# Reading a nanobody interface on a Bosea DUF6894 protein

The starting design is a 126-residue nanobody that sits across strands and a helix of its target, a DUF6894 domain-containing protein from Bosea.

Starting design: QVQLVESGGGLVQPGGSLRLSCAASGSNIRFMDSGWYRQAPGKQRELVAHILWVGLAGYADSVKGRFTISRDNAKNTVYLQMNSLKPEDTAVYYCNEKRGSSSGGTPGDNGGYNSWGQGTQVTVSS

Target: MPRYRFITNNGGDHAVEIECQDDKVAREEARKAFAEAAHDALVDADDFEMTMTVEAKGKVIYRARFSFDGGDVN

Modelled complex:
Amino acid sequence: MPRYRFITNNGGDHAVEIECQDDKVAREEARKAFAEAAHDALVDADDFEMTMTVEAKGKVIYRARFSFDGGDVN
Amino acid sequence: QVQLVESGGGLVQPGGSLRLSCAASGSNIRFMDSGWYRQAPGKQRELVAHILWVGLAGYADSVKGRFTISRDNAKNTVYLQMNSLKPEDTAVYYCNEKRGSSSGGTPGDNGGYNSWGQGTQVTVSS
Repeated sequence: MPRYRFITNNGGDHAVEIECQDDKVAREEARKAFAEAAHDALVDADDFEMTMTVEAKGKVIYRARFSFDGGDVN
Repeated sequence: QVQLVESGGGLVQPGGSLRLSCAASGSNIRFMDSGWYRQAPGKQRELVAHILWVGLAGYADSVKGRFTISRDNAKNTVYLQMNSLKPEDTAVYYCNEKRGSSSGGTPGDNGGYNSWGQGTQVTVSS
């Protein structure tokens, strides 16, 4: 199976390589992980940004960005 | 200051199992990339397993199918479950946490850092 690199805003030099059947499966895995992490972050933080990039053979095939800025209003 | 304390190492027979723990303080592992590395005498430290803060995990080929990295965000602890241990797994195991400095607009990430624990010995011997 093809290998894909998954890179976040924390770990570009610690990219995870995962074998996925094709680009569609790789995008689905990235989106699922991203959504779950965003959910977890929202319960603990009012200000954060998340990014994820998926690469196949050195070429970016998917990118996601989520930004949240919440807080009490005086 | 980030502090990482490994535990769970020891002496085990081939085919046995151990679970390593890495308790973190001064950081929230939910937002950290975490990993386990090992170093045998006279060898370079090598990656064993890592888990991105978004929960995706990767493994060195030599441990795939035998080791599992996981974490418990509520306990701020990262684990390495090691099954089917072999003598060649003998090493000091180090836990690592990293937070990279992103150039592309990570508002909460104002600086990277890289923290290591002191290590825990794993010995696999008859």

Residues are numbered sequentially along each chain, not by an antibody scheme. Every structure and outcome here is a computed view of the interface, not a laboratory measurement.

The binder's CDR2 loop lays Leu52, Trp53, Val54 and Leu56 on a largely nonpolar target surface that includes Phe6, Thr8, Val16, Ile18, Ala33, Ala37, Met50 and Met52. In CDR1, Arg30 forms a salt bridge with target Asp44, while CDR3 reaches target Asn10 and His14.

## 1. T106S

Binder Thr106, in CDR3, only grazes target Asn9 and Glu49. What does T106S do to binding?

Nothing notable: predicted binding holds steady, and the starting design stays. Serine makes no lasting contact, so the methyl group it lacks probably contributes little.

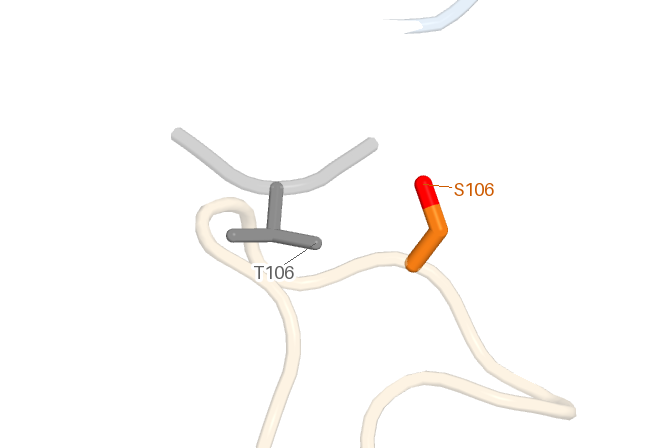
T106S, with the old binder laid onto the new pose, the old side chain gray and the new one orange; target residues, blue in other close-ups, are too distant to draw. In every panel, a dashed line is a polar contact in that particular model; the discussion ignores those that don't recur across predictions.

## 2. G100R

Binder Gly100, in CDR3, shares a backbone-to-backbone hydrogen bond with target Asn10. Does G100R reduce the binder's affinity?

Yes, predicted affinity falls, and the swap is dropped. The mutant cannot be placed reliably on the target. Perhaps a long, positively charged side chain is hard to accommodate where the backbones meet.

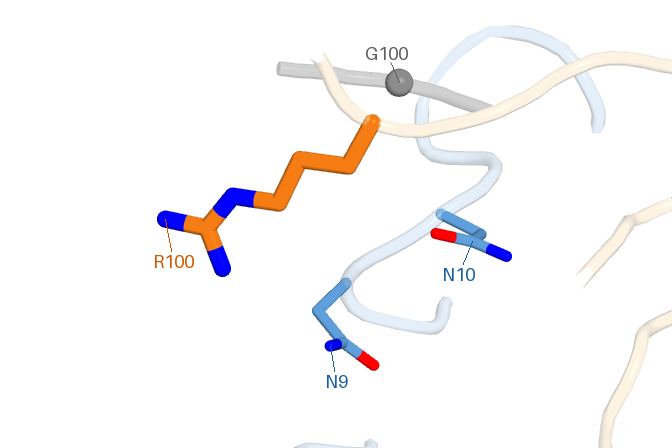
G100R near target Asn9 and Asn10, with the mutant laid onto the earlier design's pose.

## 3. D109L

Binder Asp109, further along CDR3, has no lasting contact with the target. Is D109L bad news for binding?

No, the prediction is neutral, and the swap is not kept. Leucine finds no partner either. Binder His50 gains a hydrogen bond to the backbone of target Ala15, without evident benefit.

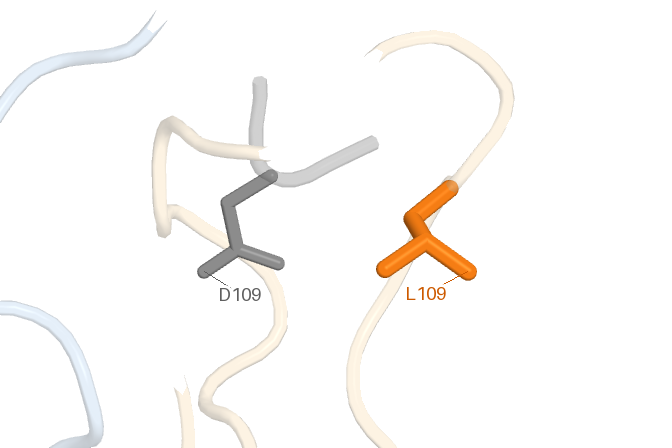
D109L, with the old binder laid onto the new pose and no target residue near enough to draw.

## 4. F31K+V54N

Binder Phe31 rests on target Ala41 and hydrogen-bonds through its backbone to target Asn10. Binder Val54 nestles against target Thr8, Ala37 and Met52. Suppose F31K+V54N were present: would this be a poorer binder?

Yes, it is predicted to be poorer, and neither swap stays. Its placement is uncertain. Both swaps put polar groups where nonpolar ones were packed, which may carry a cost in shedding water, but their effects cannot be separated.

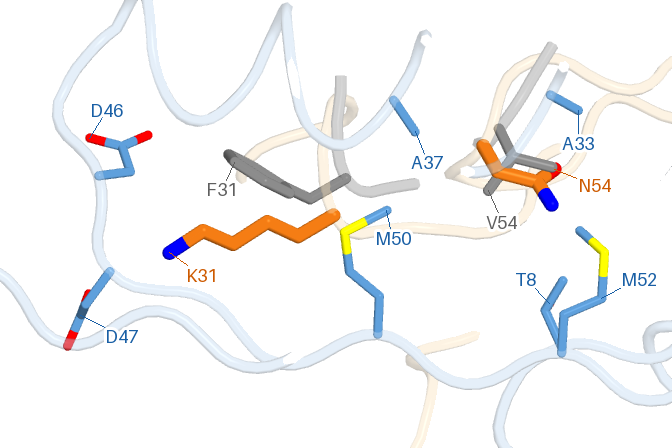
F31K+V54N amid target residues including Thr8, Ala37, Asp46, Asp47 and Met52.

## 5. D109T

Binder Asp109, still without a steady partner, now becomes a small, uncharged polar residue. Any binding penalty from D109T?

None is predicted, and no bonus either, so the starting design remains. Thr109 stays unengaged, although binder His50 now leans on target His14. With leucine also tolerated, this position seems to matter little.

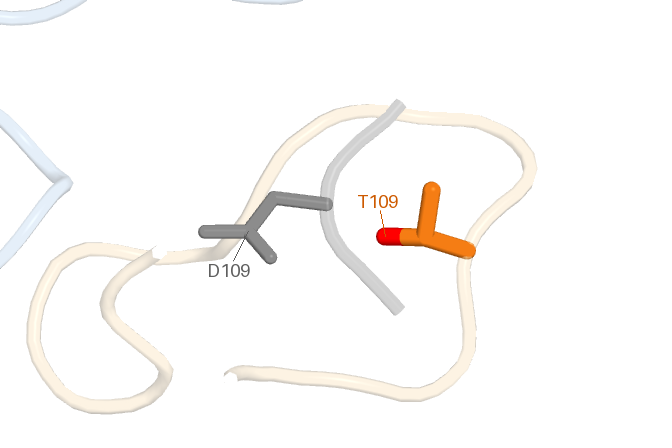
D109T, with the old binder laid onto the new pose and no target residue in drawing range.

## 6. G55K+G100D

Binder Gly55, in CDR2, makes no consistent contact, while binder Gly100 has its backbone bond to target Asn10. What does G55K+G100D do to binding?

It strengthens predicted binding, and this mutant becomes the best design so far. Binder Asp100 lies against target Asp13 and hydrogen-bonds to its backbone, and binder Lys55 brushes target Glu36 and Asp40. The pose shifts: binder Trp53 gains target His14 and Phe48, and binder Leu52 trades target Phe6 for Ala15. Binder Phe31 and Asp33 lose their packing against target Ala41 and Asn10, respectively.

Lysine plausibly suits the acidic helix, and aspartate can accept a backbone hydrogen bond as arginine's side chain cannot. Neither swap is tested alone, so the credit belongs to the pair.

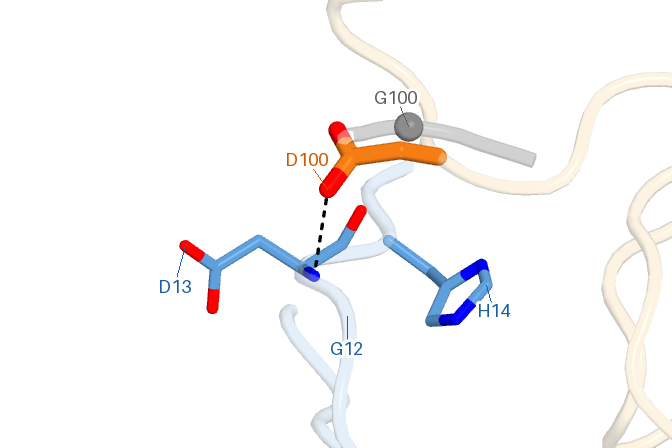
G100D beside target Gly12, Asp13 and His14, with the old binder laid onto the new pose.

## 7. R99K

Binder Arg99, in CDR3, just skims target His14. Does R99K reduce affinity relative to the best design so far?

Yes, computed affinity drops, and arginine stays. Lysine loses even that light contact. Since the charge is unchanged, arginine's reach or its broader hydrogen-bonding group may be what counts.

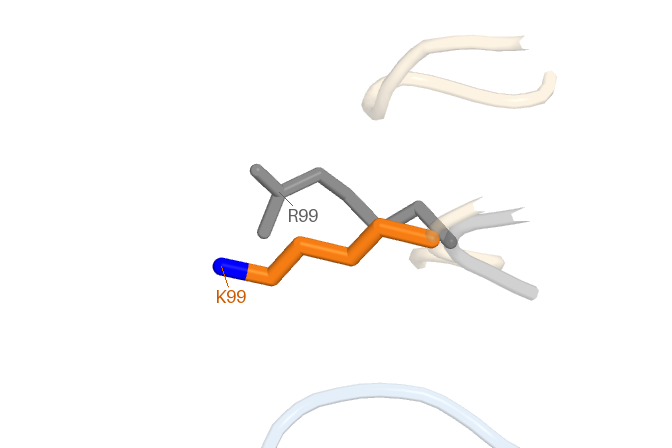
R99K, with no target residue close enough to draw.

## 8. L52V+W53Y

Binder Leu52 lies along target His14, Ala15 and Val16. Binder Trp53 hydrogen-bonds to target Thr8 and also fits against target Asn10, His14, Ala37, Phe48 and Met50. With L52V+W53Y, would the nanobody become a poorer binder?

Yes, a far poorer one by prediction, and the pair is discarded. No dependable pose emerges. Both side chains shrink, probably leaving the center of the interface underfilled, though either swap could dominate.

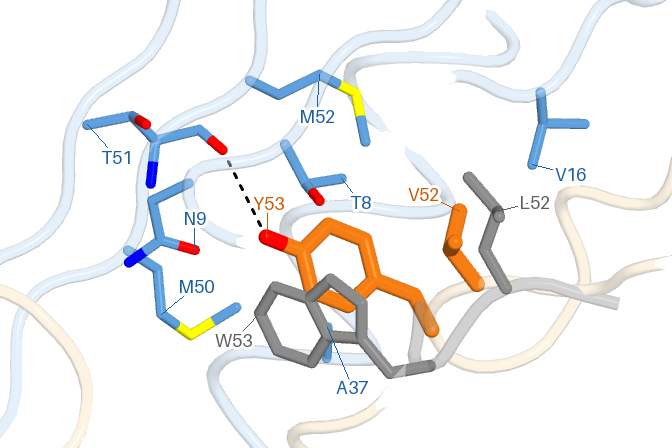
L52V+W53Y among target residues including Thr8, Val16, Ala37 and Met50.

## 9. G58S

Binder Gly58, in CDR2, makes only glancing contact with target Val16. Any binding penalty from G58S?

None; the prediction shows a bonus, and the swap joins G55K+G100D in the best design so far. Serine lightly touches target Val16 and Glu17, and binder Asp61 no longer sits close to the like-charged target Glu19. Less repulsion might explain the gain, since serine's own contacts are faint.

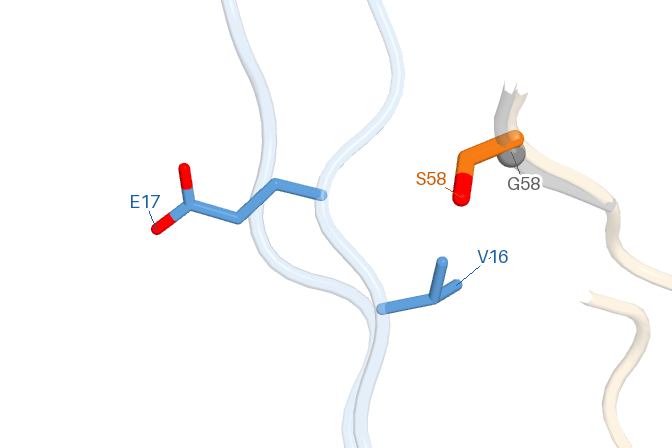
G58S beside target Val16 and Glu17.

## 10. L52Y

Binder Leu52 still covers the target strand at His14, Ala15 and Val16. What does L52Y do to binding?

It greatly weakens predicted binding, so leucine stays. The mutant has no well-defined placement. A rigid ring with a hydroxyl is probably too bulky for a spot that leucine already fills.

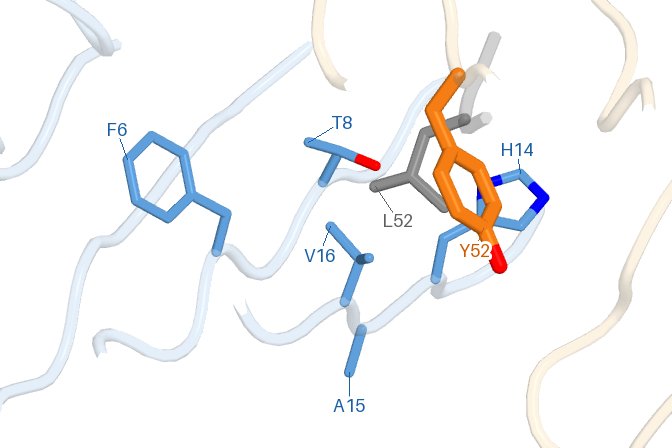
L52Y with target Phe6, Thr8, His14, Ala15 and Val16.

## 11. D33A+L56Q

Binder Asp33 now touches and hydrogen-bonds to target His14, while binder Leu56 sits against target Phe6, Ile18 and Ala33. Does D33A+L56Q reduce affinity?

Yes, predicted affinity falls sharply, and both swaps are dropped. The pose is too uncertain to read. Alanine cannot make the side-chain hydrogen bond, and glutamine brings an amide to a greasy patch, so either or both could be responsible.

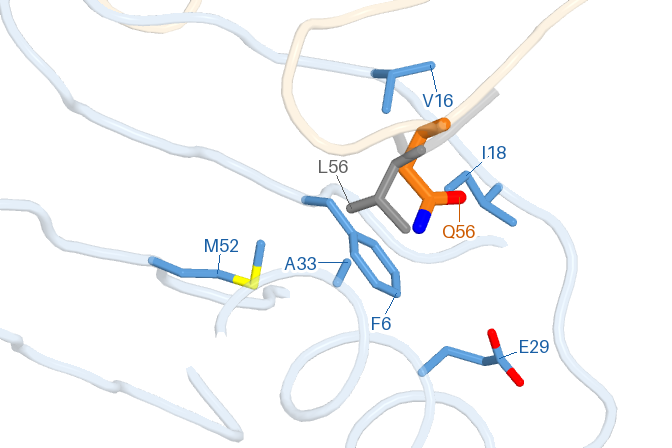
L56Q among target residues including Phe6, Ile18, Glu29 and Ala33.

## 12. V54T

Binder Val54 fits between target strand residues Thr8 and Met52 and helix residues Ala33 and Ala37. Is V54T bad news for binding?

Yes, modelled binding suffers, and valine stays. Threonine keeps target Thr8 and Ala37 but loses Ala33 and Met52. It has nearly valine's shape, with a hydroxyl replacing a methyl, so this pocket appears to prefer a wholly nonpolar occupant. That also fits the earlier mutant containing V54N.

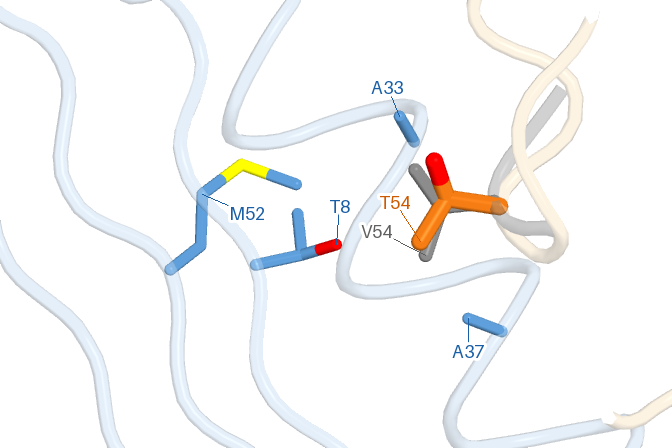
V54T with target Thr8, Ala33, Ala37 and Met52.

## 13. A57I

Binder Ala57, in CDR2, scarcely reaches target Ile18. Suppose A57I were present: would the design bind more poorly?

Yes, far more poorly in the prediction, and alanine stays. Isoleucine still only grazes target Ile18, and binder Ser58 even gains a hydrogen bond to the backbone of target Glu17. These contacts do not explain the loss.

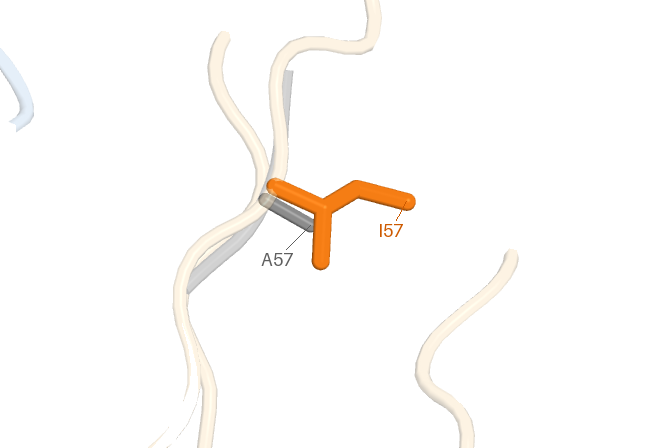
A57I, with no target residue near enough to be shown.

## 14. F31Q+D33H

Binder Phe31 now rests on target Phe48 and keeps its backbone bond to target Asn10, while binder Asp33 bonds to target His14. Any binding penalty from F31Q+D33H?

Yes, a large predicted penalty, and neither swap is kept. The mutant settles into no trustworthy pose. Lost nonpolar packing, a disrupted bond to the target's histidine, or both may be the cause.

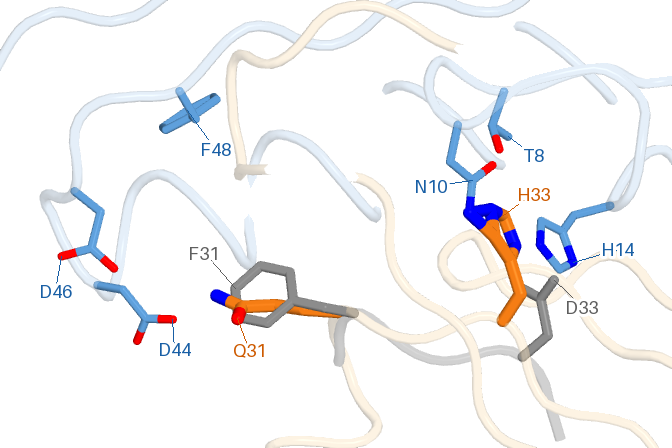
F31Q+D33H with target residues including Asn10, His14 and Phe48.

## 15. L56R

Binder Leu56 occupies the patch formed by target Phe6, Ile18 and Ala33. What does L56R do to binding?

It severely weakens computed binding, and leucine stays. The new contacts cannot be assigned with confidence, but burying a charge among nonpolar side chains is a likely cost. Unlike the double mutant containing L56Q, this one points to position 56 alone.

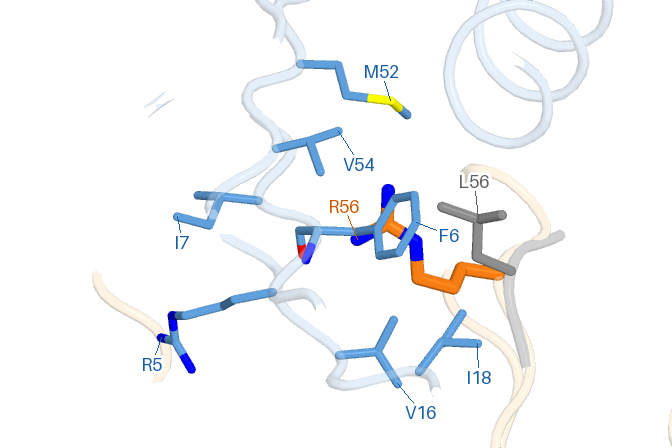
L56R near target residues including Phe6, Val16, Ile18 and Met52, with the mutant laid onto the earlier design's pose.

## 16. W53H

Binder Trp53 spans target Thr8, Asn10, His14, Ala37, Phe48 and Met50, hydrogen-bonding to the threonine. Does W53H reduce the binder's affinity?

Yes, expected affinity drops steeply, and tryptophan stays. Histidine touches target Thr8 and hydrogen-bonds to target Asn10 but loses the rest. As the pose shifts, binder Phe31 and Ser58 gain packing against target Ala41 and Val16, respectively, while binder Lys55 loses its packing against target Glu36. The smaller ring apparently cannot replace tryptophan's broad surface.

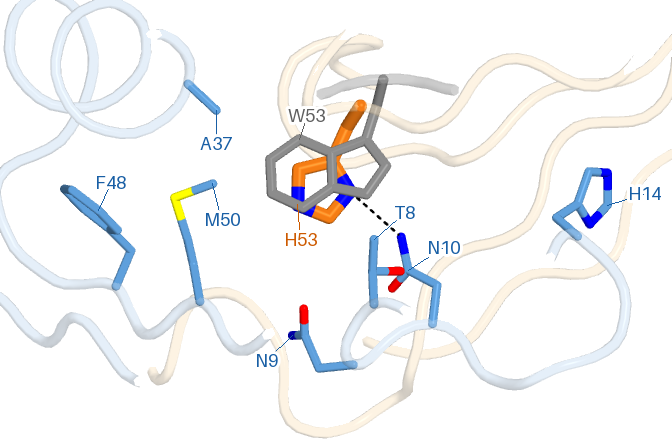
W53H among target residues including Thr8, Asn10, His14, Phe48 and Met50.

## 17. F31L

Binder Phe31 meets target Phe48 with its ring and target Asn10 with its backbone. Is F31L bad news for binding?

No, good news: predicted binding rises, and the swap is carried forward. Leucine keeps both interactions, so the contacts alone do not explain the gain. It may simply fit more comfortably while remaining nonpolar, unlike the lysine and glutamine tried in double mutants.

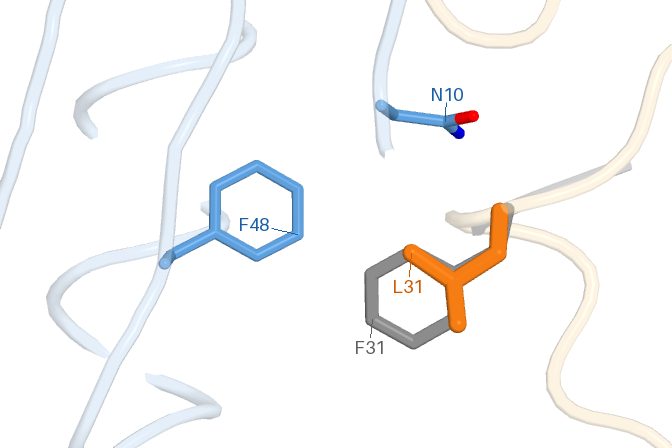
F31L beside target Asn10 and Phe48.

## The resulting design and the target's preferences

The best design overall carries F31L+G55K+G58S+G100D. It is predicted to bind far better than the starting design, with moderate confidence in the modelled interface.

Final design: QVQLVESGGGLVQPGGSLRLSCAASGSNIRLMDSGWYRQAPGKQRELVAHILWVKLASYADSVKGRFTISRDNAKNTVYLQMNSLKPEDTAVYYCNEKRDSSSGGTPGDNGGYNSWGQGTQVTVSS

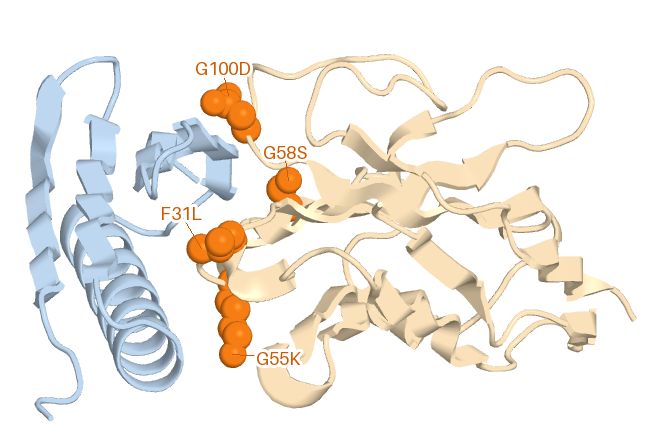
The whole final complex, with the target pale blue, the binder pale orange and the side chains changed by F31L+G55K+G58S+G100D as orange spheres.

The predictions favor a closely fitted nonpolar core in the binder's CDR2. That means a broad tryptophan at 53, leucine at 52 along the target strand, valine at 54 between strands and helix, and leucine at 56 against target Phe6, Ile18 and Ala33. In CDR1, leucine at 31 is preferred to phenylalanine against target Phe48.

Around that core they favor polar partners. In the final model, binder Arg30 and Lys55 form salt bridges with target Asp44 and Glu36, respectively, and binder Asp33 hydrogen-bonds to target His14. Binder Arg99, Asp100 and Ser101 hydrogen-bond along the target stretch from Asn10 to Ala15, and serine improves on glycine at binder position 58. The support for binder Asp33, Lys55 and Asp100 comes from contacts and paired swaps, so their individual worth is less certain.

The swaps tried at binder positions 106 and 109 make little predicted difference. What the predictions advise against is polarity or charge at 54 and 56, a smaller ring at 53, extra bulk at 52 or 57, lysine at 99 and arginine at 100.